Minibinder design against an HxlR family transcriptional regulator

Target sequence: MPVNGRPQTLQGCMAAMGAVQDALYVVGGKWKLPVIVALRENGPLRFNELQRSVRGISARVLSTELKQLELNGFLERSVDTGTPVVVEYRLTPYADTLSPVLGALREWGAMHREKIRGREPAASAAPADGPPADAGIGVPAL

Starting binder: SRALEVAEKIMKQPDPDIAAEAQLNFDIAVDFLKKAEKGGPGAKEALRKAEKLFDFVEEILNQ

A model of the two together, with the target as the first chain:
Amino acid sequence: MPVNGRPQTLQGCMAAMGAVQDALYVVGGKWKLPVIVALRENGPLRFNELQRSVRGISARVLSTELKQLELNGFLERSVDTGTPVVVEYRLTPYADTLSPVLGALREWGAMHREKIRGREPAASAAPADGPPADAGIGVPAL
Amino acid sequence: SRALEVAEKIMKQPDPDIAAEAQLNFDIAVDFLKKAEKGGPGAKEALRKAEKLFDFVEEILNQ
């Protein structure tokens, strides 16, 4: 069985899986990372500006995602009760801890997309009269 | 109470996107109300902020 400090036991593997599951619970899904990226690229945004920056998100879904991201400490609300009232969303410094995760996902996604394109066999997909068409099979985006 | 009146208006909003934006800002107003109810320094300012947020929620509902 494994030596101390190396997760080669069932319990060690379950602990490592638990950490991955925690990460996915917090930043997984279709919208959480795109919302974070929109705020990284644009700085603080009002609700409608953020909705427009995250293509395809409904206001109902955005509201839910913002609540969860705020609860986990990735963003905060800035409220100015002047005239007019302004409510903006911005990333906290804690969101910077996601930078290596975003980088890794980008790198892996690009590598995977190239693997799919380099593997594409014209004979198995469809007959081609010339050079094989680009596989056109989209690599899943974040 | 103002909070109950505004909450009822949100529940009656037929556009779910407008209702969702209104609800998010209503929750901010309620957070200020909770700070005001604890009392102490800043309680009157927190109440004033809550009232301004309720006004903002009504603007969202009337857009």

The site spans the target's helical residues Phe47, Ala59, Arg60, Ser63 and Lys67, strand residues Arg77, Val79, Val87 and Tyr89, and loop residues Thr81 and Val85. The 63-residue binder meets it with helices 2 and 3. All structures and binding effects here are computed, and none has been tested experimentally. Each variant is built on, and compared with, the best design so far.

1. Leu24Met+Lys49Leu is predicted to impair binding. In the starting binder, Leu24 on helix 2 nestles among the target's Phe47, Ser63, Lys67 and Tyr89, while Lys49 on helix 3 rests against target Thr81. The variant has no reliable pose, so contacts cannot explain the loss.

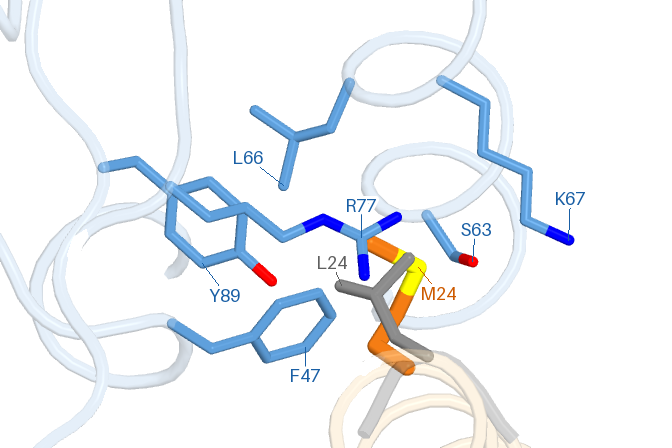
Leu24Met near target Phe47, Ser63, Lys67 and Tyr89, with the old side chain gray, the new one orange and target residues blue. Throughout, dashed lines are the polar contacts of just the one model drawn; the description keeps to bonds found in a majority of the models.

2. Lys49Thr+Phe56Trp is predicted to destabilize the complex. Threonine shortens the reach toward target Thr81, and tryptophan enlarges the helix 3 ring lying on target Val85 and Val87. Either could spoil the fit, but the pose is uncertain.

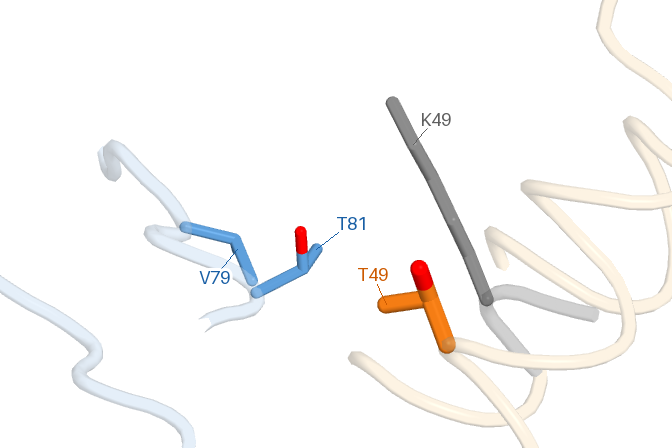
Lys49Thr with target Val79 and Thr81.

3. With Gln23Leu+Phe56Leu, predicted affinity is much lower. Gln23 on helix 2 only grazes target Lys67, whereas Phe56 covers two target valines. Losing that flat ring may matter, though no dependable pose confirms it.

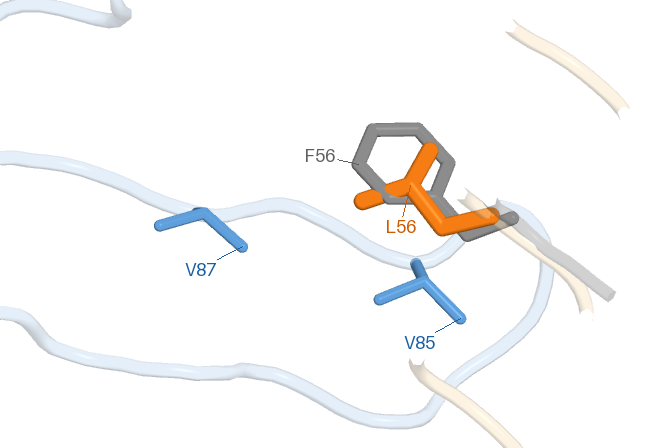
Phe56Leu with target Val85 and Val87.

4. Glu21Lys+Lys52Glu leaves predicted binding essentially unchanged. Glu21 on helix 2 originally touches target Phe47, and Lys52 on helix 3 hydrogen-bonds to the backbone of target Thr81. After these charge reversals the binder sits differently and neither position keeps a steady contact. The contacts do not explain the tie, and the starting design stays.

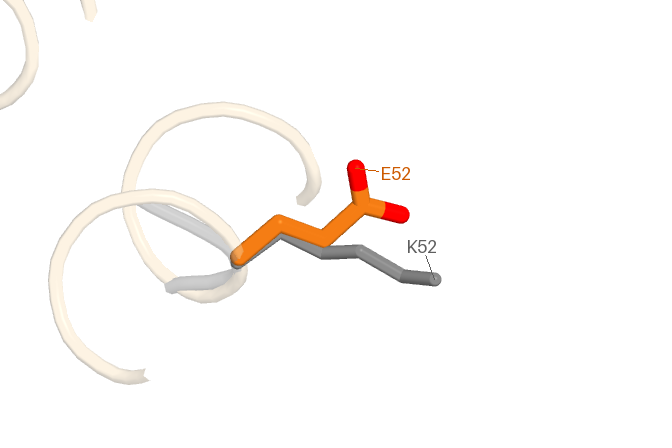
Lys52Glu, with the old binder overlaid on the new pose and no target residue close enough to draw.

5. Predicted binding is reduced by Phe32Leu+Lys52Arg. Phe32 on helix 2 just brushes target Val79. Arginine keeps the charge of Lys52 but brings a broader head to the target's Thr81 loop. Without a trustworthy pose, the cause remains open.

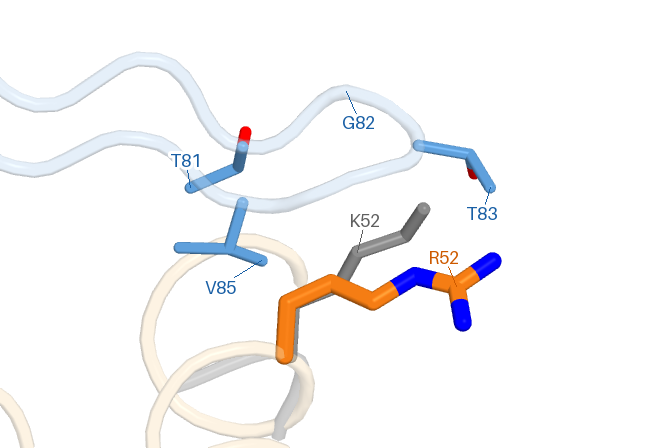
Lys52Arg near target Thr81 and Val85, with the variant overlaid on the earlier pose.

6. Glu21Gln+Leu24Tyr is predicted to destabilize the complex severely. Glutamine removes a charge beside target Phe47 with little change in size, while tyrosine puts a large ring in Leu24's niche. Crowding is plausible, but the binder cannot be placed with confidence.

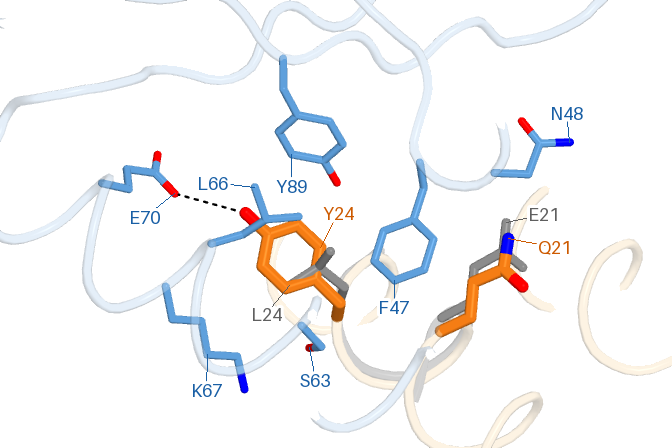
Glu21Gln+Leu24Tyr near target Phe47, Ser63, Lys67 and Tyr89.

7. For Ala20Trp+Leu53Phe, predicted affinity is far lower. Ala20 on helix 2 lies against target Arg60, and Leu53 on helix 3 skims target Val79, Thr81 and Val87. Both swaps add bulk that may hold the surfaces apart, although no clear pose emerges.

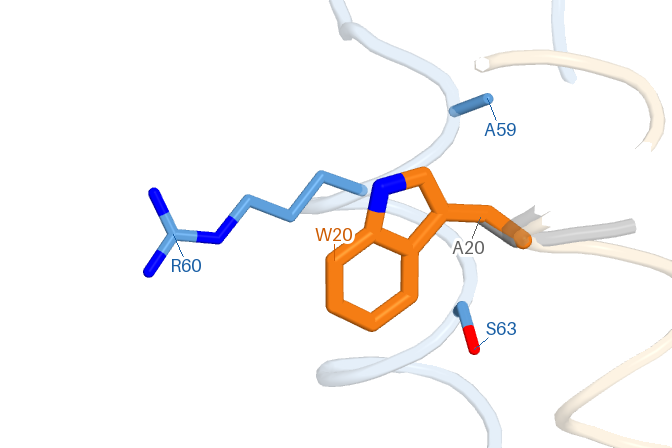
Ala20Trp with target Ala59, Arg60 and Ser63.

8. Leu24Asp+Lys49Arg makes little difference to predicted binding. Asp24 gives up Leu24's contacts with target Lys67 and Arg77 but hydrogen-bonds to target Ser63 and Tyr89. Arg49 still touches target Thr81 and adds a hydrogen bond to the backbone of target Val79. Polar bonds may offset the lost packing. Neither swap is kept.

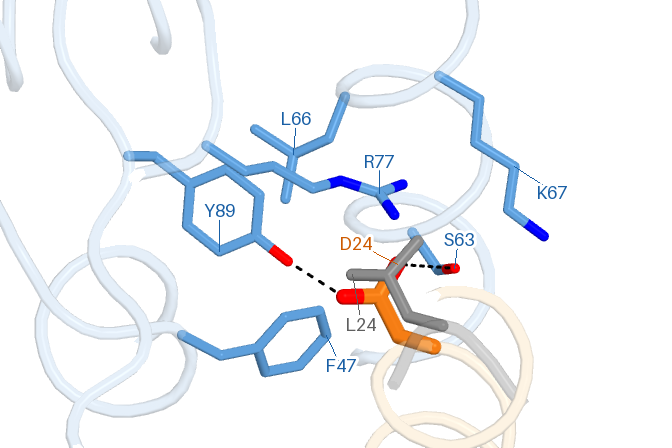
Leu24Asp near target Phe47, Ser63 and Tyr89.

9. Leu24Met+Ile28Phe is predicted to improve binding. Met24 retains leucine's contacts and also reaches target Leu66. On helix 2, Phe28 covers target Arg77, Val79 and Val87 as isoleucine does, and extends to Ser78. A broad ring plausibly suits this strand surface, though the swaps are not tested separately. Both carry forward.

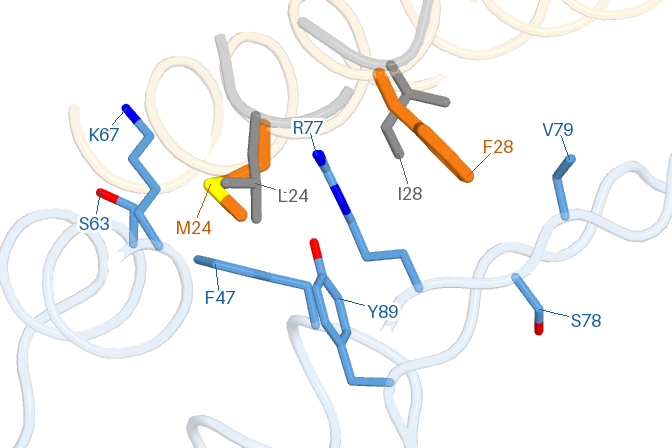
Leu24Met+Ile28Phe near target Phe47, Arg77, Ser78 and Val79.

10. Met24Leu+Asn25Thr is predicted to stabilize the complex further. The restored leucine keeps all of methionine's contacts, including target Leu66, so that contact does not need methionine. Position 25 on helix 2 stays peripheral, grazing target Arg77 instead of Val87. Binder Asp17 gains a hydrogen bond to the backbone of target Arg60, while binder Asp31 loses a salt bridge to target Arg77. This mixed exchange offers no clear explanation. The variant becomes the best design so far.

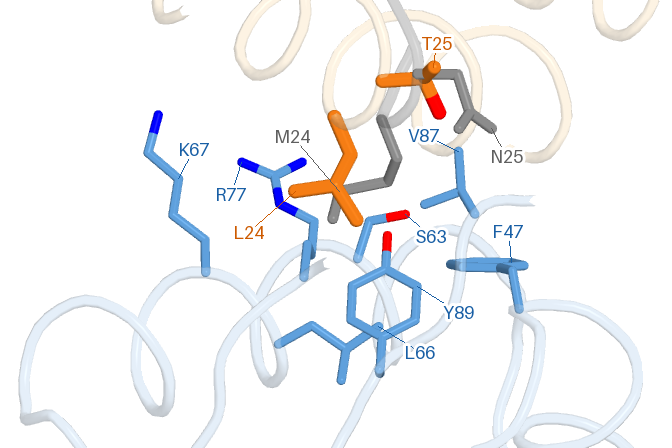
Met24Leu+Asn25Thr near target Phe47, Leu66, Arg77 and Val87.

11. Predicted binding is sharply reduced with Leu24His+Lys49Glu. His24 hydrogen-bonds to target Ser63 and Tyr89, but the backbone bond from this position to target Arg77 disappears. Glu49 hardly reaches target Thr81 and loses lysine's contact with Val79. Binder Phe28 and Phe32 also lose strand contacts, suggesting a looser fit that the new bonds cannot repay.

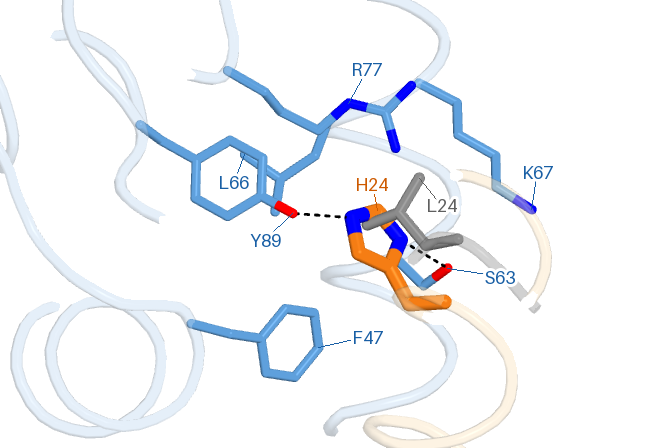
Leu24His near target Ser63, Arg77 and Tyr89.

12. Phe28Tyr+Leu53Tyr is predicted to impair binding badly. Both original residues lie on target Val79, where extra bulk and hydroxyl groups may fit poorly. The binder adopts another pose, with Tyr28 against Val139 near the target's C-terminus and Tyr53 only brushing target Val139 and Ala141.

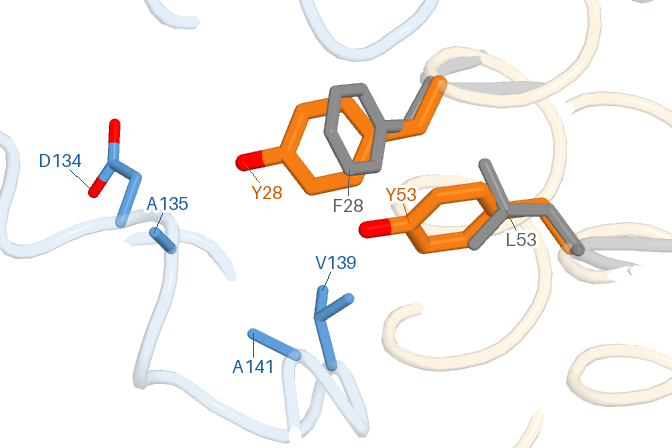
Phe28Tyr+Leu53Tyr near target Val139 and Ala141, with the old binder overlaid on the new pose.

13. With Glu21Gln+Arg48Met, predicted affinity is higher. Gln21 stays against target Phe47 and gains a hydrogen bond from its backbone to target Ser63. A neutral amide may suit the aromatic neighbor better than a carboxylate. On helix 3, Met48 gives up arginine's hydrogen bond to target Thr81 and makes no lasting contact. The gain cannot be assigned to either swap alone, and both are kept.

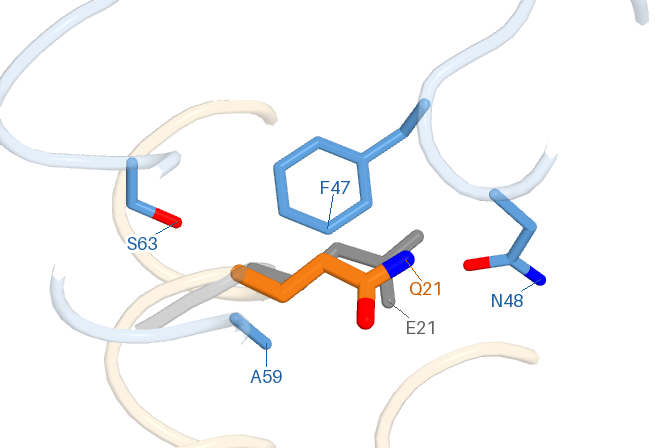
Glu21Gln near target Phe47, Asn48 and Ser63.

14. Ala20Val+Gln21Met is predicted to destabilize the complex greatly. Val20 still touches target Arg60, and Met21 touches target Phe47 and Asn48, but both positions lose their backbone hydrogen bonds to target Ser63. Binder Leu24 slips off target Leu66 and Tyr89, and binder Asp17 loses its bond to target Arg60. Helix 2 appears less well seated.

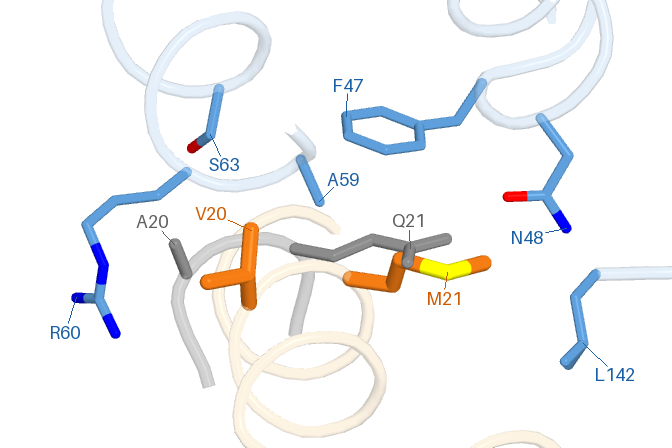
Ala20Val+Gln21Met near target Phe47, Asn48, Arg60 and Ser63.

15. Leu24Arg+Lys49Arg lowers predicted affinity steeply. Arginine replaces a well-packed leucine with a long, positive side chain near target Lys67 and Arg77, so repulsion or crowding is possible. Arg49 is tolerated in variant 8, which points tentatively to position 24, but there is no reliable pose to check.

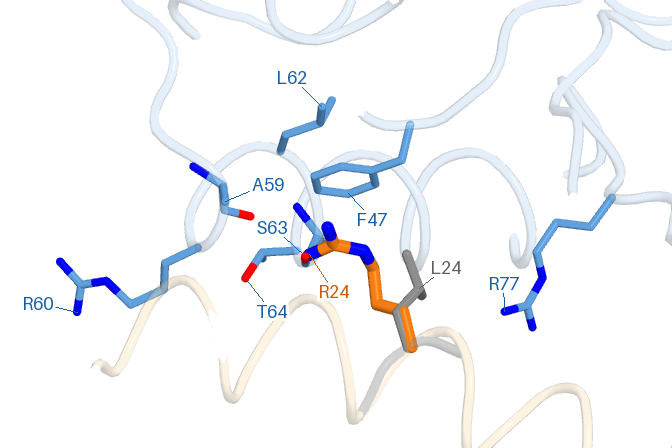
Leu24Arg near target Phe47, Ser63 and Arg77, with the variant overlaid on the earlier pose.

16. Predicted binding is greatly reduced by Ala20Val+Phe32Met. Met32 lets go of target Val79, which Phe32 covers. As in variant 14, binder positions 20 and 21 lose their bonds to target Ser63, Asp17 its bond to target Arg60, and Leu24 its contact with target Leu66. The repeat suggests that branched valine props helix 2 away from the target. A regained salt bridge from binder Asp31 to target Arg77 does not compensate.

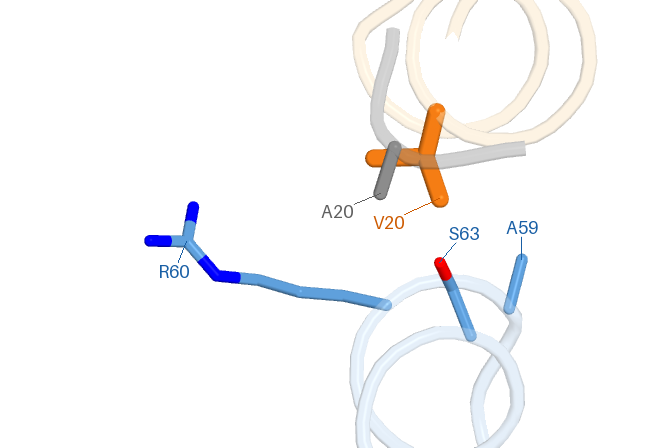
Ala20Val with target Ala59, Arg60 and Ser63.

The best design overall is variant 13, which carries Glu21Gln+Asn25Thr+Ile28Phe+Arg48Met relative to the start. Its predicted affinity is far higher than the starting binder's, and its interface is modeled with confidence.

Final binder: SRALEVAEKIMKQPDPDIAAQAQLTFDFAVDFLKKAEKGGPGAKEALMKAEKLFDFVEEILNQ

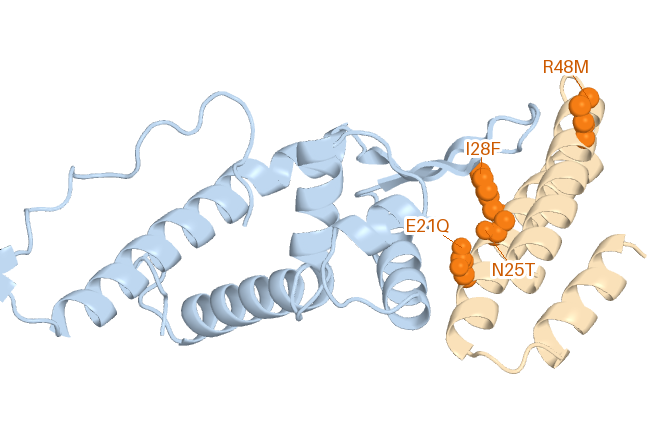
The final complex, with the target pale blue, the binder pale orange and side chains that differ from the start as orange spheres.

The predictions favor a binder whose helix 2 sits close against the target. That means a small alanine at position 20 and a neutral glutamine at 21, both with backbones bonded to target Ser63, and Asp17 bonded to the backbone of target Arg60. Position 24 suits leucine or methionine among target Phe47, Leu66, Lys67 and Tyr89, although aspartate is tolerated alongside Arg49 in the starting design.

Over the target's strands and loop, the favored arrangement is Phe28, Phe32 and Leu53 around target Val79, Phe56 on target Val85 and Val87, and Lys49 and Lys52 reaching target Thr81. Thr25 and Met48 accompany predicted gains without a clear interface role.

Since every swap comes paired with another, the cautions are inferences. The predictions argue against larger residues at binder position 20, tyrosine, histidine or arginine at 24, tyrosines at 28 and 53 together, and replacing Phe32 or Phe56.